User: The target is Formiminotransferase N-terminal subdomain domain-containing protein, from a Candidatus Poseidoniales archaeon.

Target sequence: MTSPLVECVPNISEGRDLATIEAIVDAVRSTDGCTVLGVEPDADYHRTVITFAGPPESVVEGAIALIEASVAMLDMRQHSGEHPRLGVVDVCPFIPLRDVSMEACADMARTVVARLAERGDIPLFPVRCCSVVR

Starting minibinder: QTIREKYRRFINVMDKLAAKIFRKNPNAVLVLVGDGLKVLDLDNEKDREEFKEIVKENAPEGYDPEKGKIVSFNMFESEEELEAALERLEEELQ

Predicted starting complex, target first:
């Protein structure tokens, strides 16, 4: 028997400040069961693509840790006169790799959203989640 | 093409489209609901109200969009949904 394996590919809205990127990536590295597979900064897009994988439960925790770190680090760098659209974690899909369905990955996303909503104090840049309503 | 490869295409197209939109309007947000794509300007009152309704319909009960922001999770429950979204996004990027 094989264990379920999921890949998560968040995009953080920082592509130039390597120290900030490293700090956010370290939040994932510190999450048990998560393995960072890639960190791809892009200065032109001003975004970094982070790829990590692990068992579903670990990937949920890693995604939460990454989101919390991103909000803390990127939100604190906001300039006056611009809205807090900087610091967005965009495109955070959960991709089935092994022994997990697309429906289960969608449930993982719902779990992350529910847990972040329970905290109530995490200012995340608004991007839509959910595919089934429409 | 595998589900992983389709997701990688999706990520790349979303990244390029978001950069294109944000370069022209830093206040814009890109919202994908199924295969329905919207670009909303949060400085525009009508767009801000529409965004709040989308969040209200899709966020956990009790979540207040004025106090917090939702991380985008591009959730597809089937390969058909992912492919439809890809086609829509690739058309928009052209």
């Amino acid at each position: 028997m094989t264990s379920p394996l999921v890949e998560c590919v968040p995009n953080i809205s920082e592509g130039r400040d390597l120290a900030t990127i490293e700090a956010i990536v370290d939040a994932v590295r510190s999450t048990d069961g998560c393995t960072v597979l890639g960190v791809e900064p892009d200065a032109d897009y001003h975004r970094t693509v982070i790829t990590f994988a692990g068992p579903p439960e670990s990937v949920v925790e890693g995604a939460i840790a990454l989101i919390e770190a991103s909000v803390a680090m990127l939100d604190m760098r906001q300039h006056s006169g611009e809205h807090p659209r900087l610091g967005v974690v965009d495109v955070c899909p959960f991709i089935p790799l092994r022994d997990v369905s697309m429906e289960a990955c969608a449930d993982m996303a719902r779990t992350v959203v529910a847990r972040l909503a329970e905290r109530g104090d995490i200012p995340l840049f608004p991007v839509r989640c959910c595919s089934v309503v429409r | 093409q595998t589900i992983r490869e389709k997701y990688r295409r999706f990520i790349n197209v979303m990244d390029k489209l978001a950069a294109k939109i944000f370069r022209k309007n830093p206040n814009a947000v890109l919202v994908l609901v199924g295969d329905g794509l919207k670009v909303l300007d949060l400085d525009n009152e009508k767009d801000r109200e529409e965004f709040k309704e989308i969040v209200k319909e899709n966020a956990p009960e009790g979540y207040d969009p004025e106090k917090g922001k939702i991380v985008s999770f591009n959730m597809f429950e089937s390969e058909e949904e992912l492919e439809a979204a890809l086609e829509r996004l690739e058309e928009e990027l052209q």

All structures and effects on binding are computational predictions, not measurements.

What do the binder substitutions R4Y and V31A do?

Expert: R4, in helix 1, forms a salt bridge with target E7 and rests on I95 and L97; V31, in strand 1, has no lasting contact. The pair is predicted to be neutral and is not kept. In a shifted pose, Y4 hydrogen-bonds to target E7 and retains both hydrophobic neighbours, perhaps making up for the salt bridge.

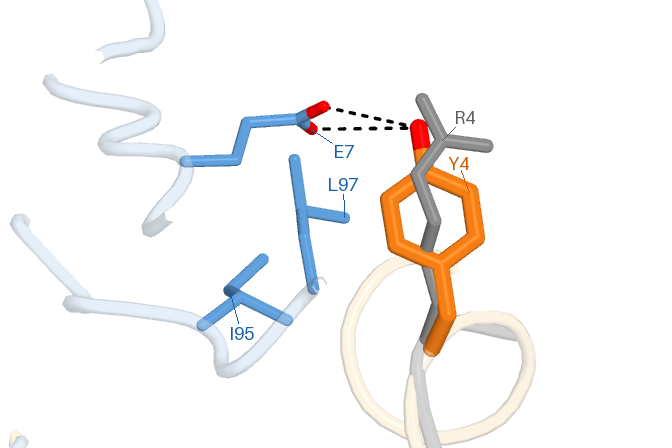
R4Y near target E7, I95 and L97, with the old side chain gray, the new one orange and target residues blue. Throughout, dashed lines are the polar contacts of just the one model drawn; a bond that most other predictions lack is treated as absent in the text.

User: What about P60R with L82I?

Expert: Loop residue P60 touches target V113, and L82, in helix 3, touches target M102. Predicted binding is about the same, so the parent sequence stays. The binder shifts: R60 meets target A117 and makes a backbone hydrogen bond with L124, while the similarly hydrophobic I82 seems to fill leucine's role.

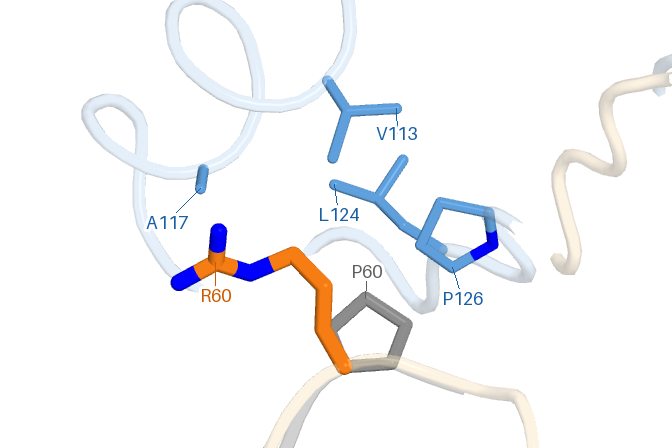
P60R near target V113, A117 and L124, with the old binder overlaid on the new pose.

User: And I3F with I54R?

Expert: I3, in helix 1, lies against target P96 and M102; I54, in helix 2, has no regular partner. Predicted binding is weaker, and the mutant is dropped. F3 keeps only target M102, which binder L82 loses as the pose shifts. The ring may be too bulky here.

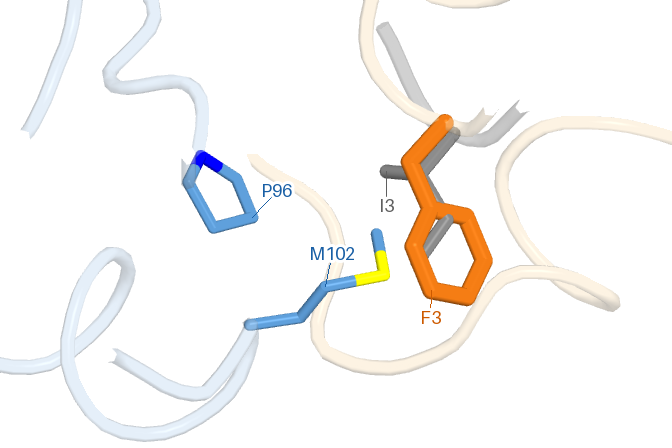
I3F beside target P96 and M102.

User: How do R8Y and K69A fare?

Expert: R8, in helix 1, pairs with the charge of target E7, and loop residue K69 leans on target P123 and F125. Predicted binding is stronger, so both substitutions enter the parent sequence. In the shifted pose, Y8 hydrogen-bonds to target E7 and covers V9 and I95, while A69 only grazes the target. The ring's hydrophobic contacts may help, though neither substitution is isolated.

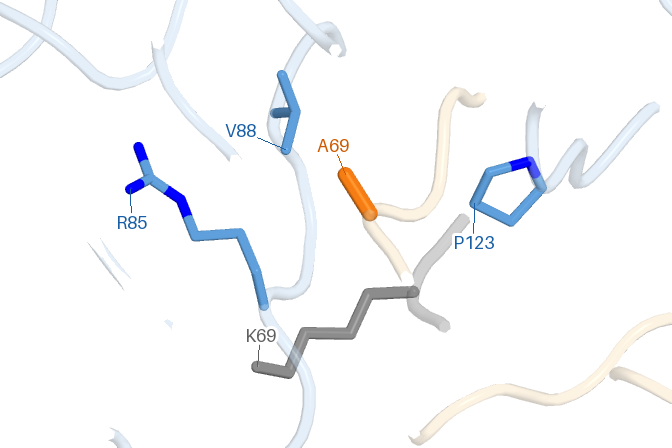
K69A near target R85, V88 and P123, with the old binder overlaid on the new pose.

User: What happens with I3F and E77I?

Expert: I3 touches target P96 and M102. Loop residue E77 forms salt bridges with target R110 and R128, close to the like-charged E103. The mutant is predicted to be severely damaging and is discarded. It cannot be placed reliably, so lost charge pairing is only a possible cause.

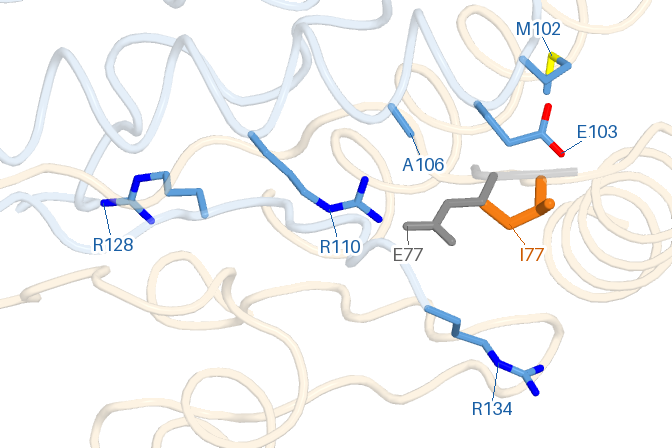
E77I with target E103, R110 and R128.

User: And Y63R with L82F?

Expert: Loop residue Y63 rests on target P123, and L82 on target M102. This pair is predicted to be harmful and is left behind. The pose shifts, but both new residues keep those partners, so the contacts do not explain the decline.

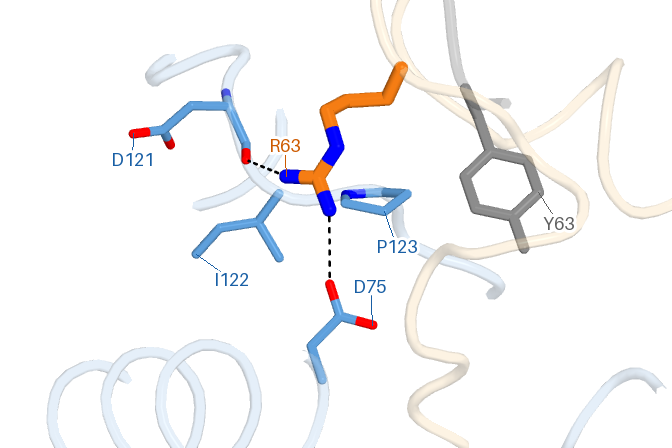
Y63R near target D75, D121 and P123, with the old binder overlaid on the new pose.

User: What about F76E with E77I?

Expert: In the loop, F76 touches target C129 and E77 pairs with target R110 and R128. Predicted binding is far weaker, and the parent sequence stands. No dependable pose emerges. Both mutants containing E77I share this result, which casts suspicion on removing the acid.

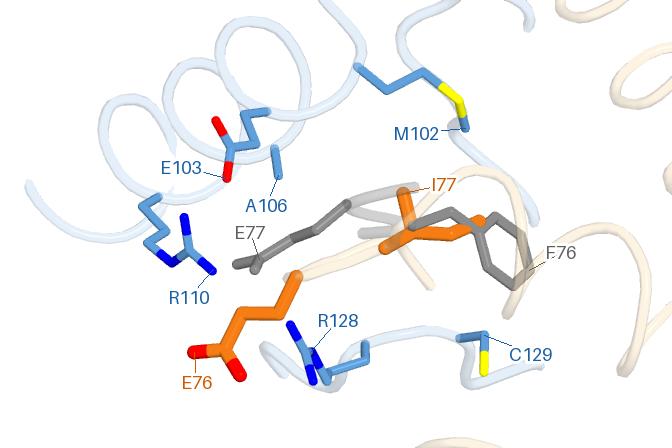
F76E and E77I overlaid on the earlier pose, near target R110, R128 and C129.

User: What do A69K and N74V do?

Expert: A69 grazes target V88 and P123, and loop residue N74 touches target P93. The substitutions are predicted to be tolerated but are not adopted. K69 hydrogen-bonds to the backbone of target V71 and L74, and V74 meets target V91 and C130. Restoring lysine at no evident cost hints that R8Y mattered more earlier, although N74V could be compensating.

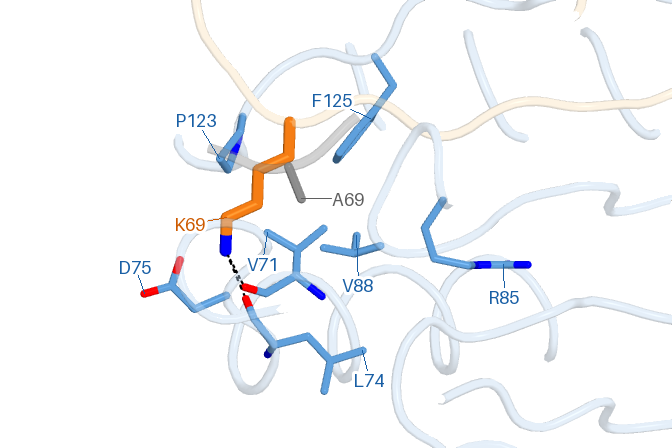
A69K near target V71, L74 and P123.

User: And Y8F with D43E?

Expert: Y8 hydrogen-bonds to target E7 and contacts V9 and I95; loop residue D43 has no consistent partner. This is predicted to be harmless, leaving the parent sequence unchanged. F8 retains only target V9, so the hydroxyl seems dispensable, though new contacts from binder S72 and N74 to target V91 may offset its loss.

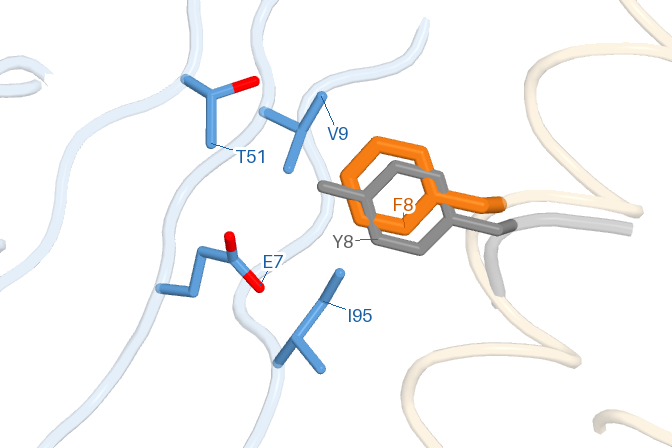
Y8F beside target E7, V9 and I95.

User: How about P60W with E77F?

Expert: P60 now rests on target L124, while E77 bridges to target R110 and R128. The pair is predicted to be deleterious and is dropped. W60 reaches target V113, and F77 lies against target A106 and R110. These nonpolar contacts probably cannot replace the salt bridges.

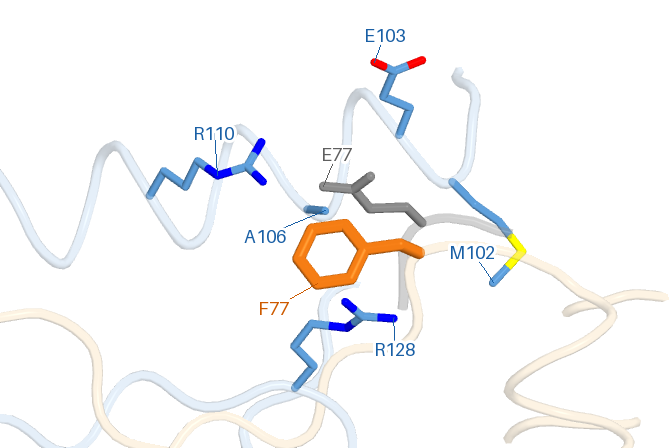
E77F near target A106, R110 and R128.

User: What happens with D15N and P60L?

Expert: D15, in helix 1, forms a salt bridge with target R47, and P60 touches target L124. The mutant is predicted to be beneficial and becomes the parent sequence. N15 hydrogen-bonds to target N11, and L60 settles against target V113 and P126. Binder F22 and L42 also gain target Y45 and H83, respectively. Leucine may suit its hydrophobic patch, but either substitution could be responsible.

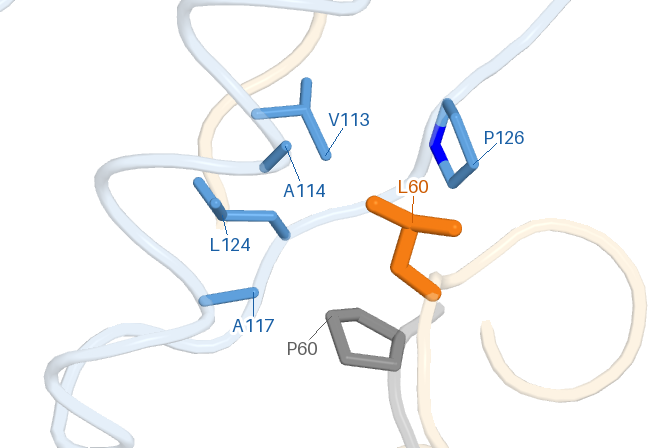
P60L near target V113, L124 and P126.

User: And M75Q with E79Y?

Expert: Loop residue M75 contacts target A109 and R110; E79, in helix 3, brushes target M102. The pair is predicted to be advantageous, and both are carried forward. Q75 sits among target P93, F94, A106 and A109 and hydrogen-bonds to the F94 backbone, while Y79 remains peripheral. Binder V71 and N74 gain backbone hydrogen bonds to the target. The amide may anchor the loop, though its effect is not isolated.

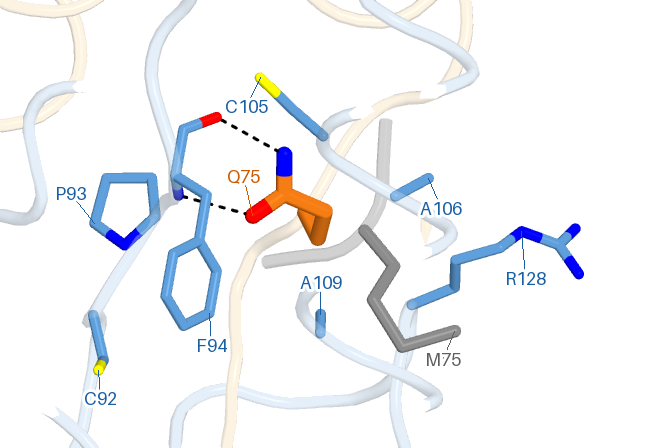
M75Q among target P93, F94, A106 and A109.

User: What about Y8L with F73Y?

Expert: Y8 engages target E7 and I95, and loop residue F73 nestles among target I67, C92, F94, V113 and V127. Predicted binding is much weaker, so neither is kept. L8 makes only glancing contact, and Y73 keeps just V113 of those partners, moving toward target V91, A109 and P126. A hydroxyl may fit this nonpolar pocket poorly, and losing the ring at binder position 8 may add to the cost.

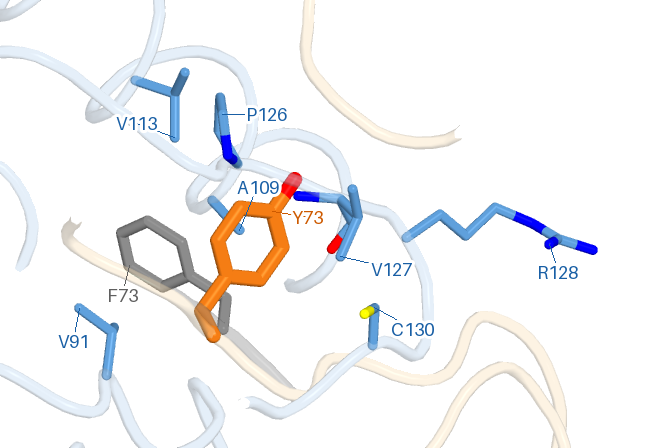
F73Y near target V91, A109, V113 and P126.

User: How do A19W and E77L fare?

Expert: A19, in helix 1, touches target Y45; E77 contacts target A106 and pairs with R110 and R128. The mutant is predicted to be harmful and is set aside. W19 still meets target Y45, but L77 only skims its neighbours. Missing salt bridges are again a plausible cause.

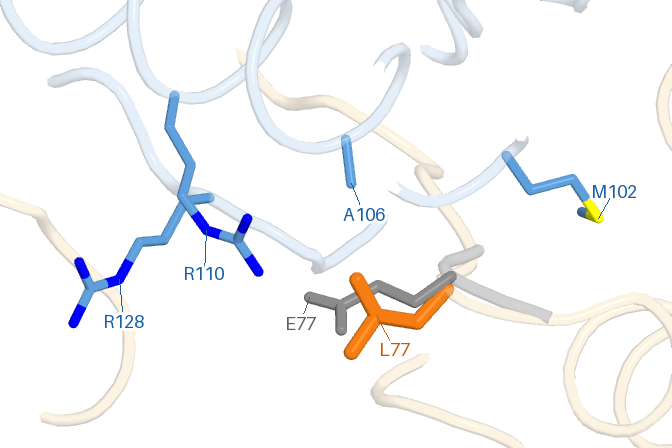
E77L near target A106, R110 and R128.

User: And A19M with Y79N?

Expert: A19 sits against target Y45, and Y79 brushes target M102. Predicted binding is weaker, so the parent sequence stays. Both contacts persist, while binder I70 loses target R85 and binder N74 loses its hydrogen bond to target C129. The local contacts offer no clear reason.

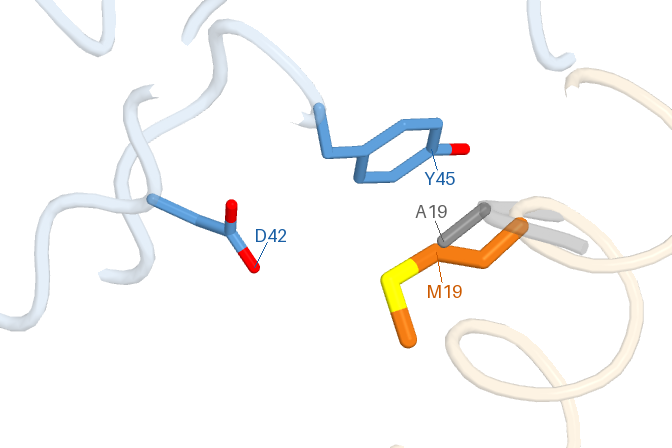
A19M beside target D42 and Y45.

User: What do I70F and F76I do?

Expert: Loop residue I70 fits among target V71, D75, R85, L86, V88 and P123, with backbone hydrogen bonds to V88 and V89. F76 now just grazes target M102. The pair is predicted to be highly deleterious and is rejected. I76 contacts target M102, but F70 loses the backbone bonds and touches the target only lightly, suggesting that the ring cannot fit where isoleucine does.

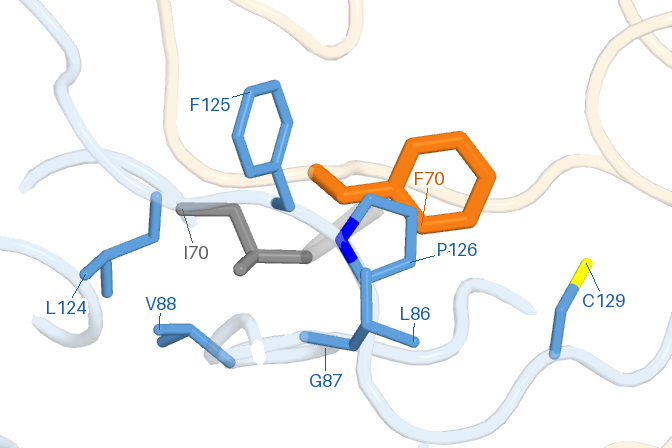
I70F near target L86, G87, V88 and F125.

User: Which design is best overall, and what does this target want?

Expert: The best carries R8Y, D15N, P60L, K69A, M75Q and E79Y. Its interface is confidently modelled, and its predicted binding is far stronger than the starting design's.

Final sequence: QTIREKYYRFINVMNKLAAKIFRKNPNAVLVLVGDGLKVLDLDNEKDREEFKEIVKENALEGYDPEKGAIVSFNQFESYEELEAALERLEEELQ

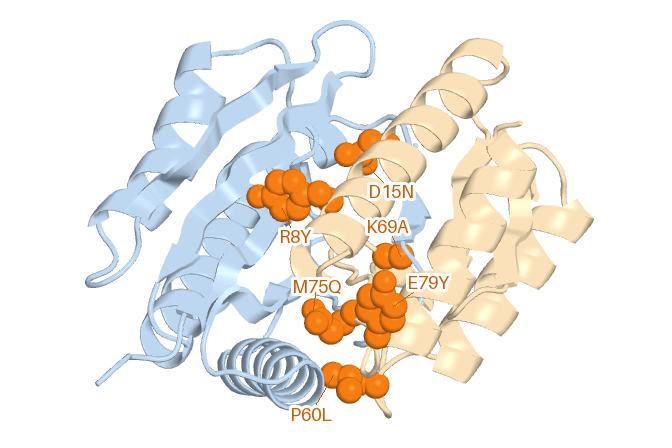
The final complex, with the target pale blue, the binder pale orange and substituted side chains as orange spheres.

The predictions favor a binder loop at positions 69 to 74 whose backbone hydrogen-bonds to the target's, with isoleucine at 70 and phenylalanine at 73 in largely hydrophobic sites. Nearby, they favor glutamine at 75 reaching the backbone of target F94, and an acid at 77 facing target R110 and R128.

In helix 1, they favor isoleucine at 3, arginine or tyrosine at 4 to engage target E7, an aromatic ring at 8 and asparagine at 15. Leucine at 60 appears to suit the surface around target V113.

Substitutions to avoid are hydrophobic residues at 77, phenylalanine at 3 or 70, tyrosine at 73 and larger side chains at 19. All accompany weaker predicted binding, but they come in pairs with other substitutions, so each single-position preference remains an inference.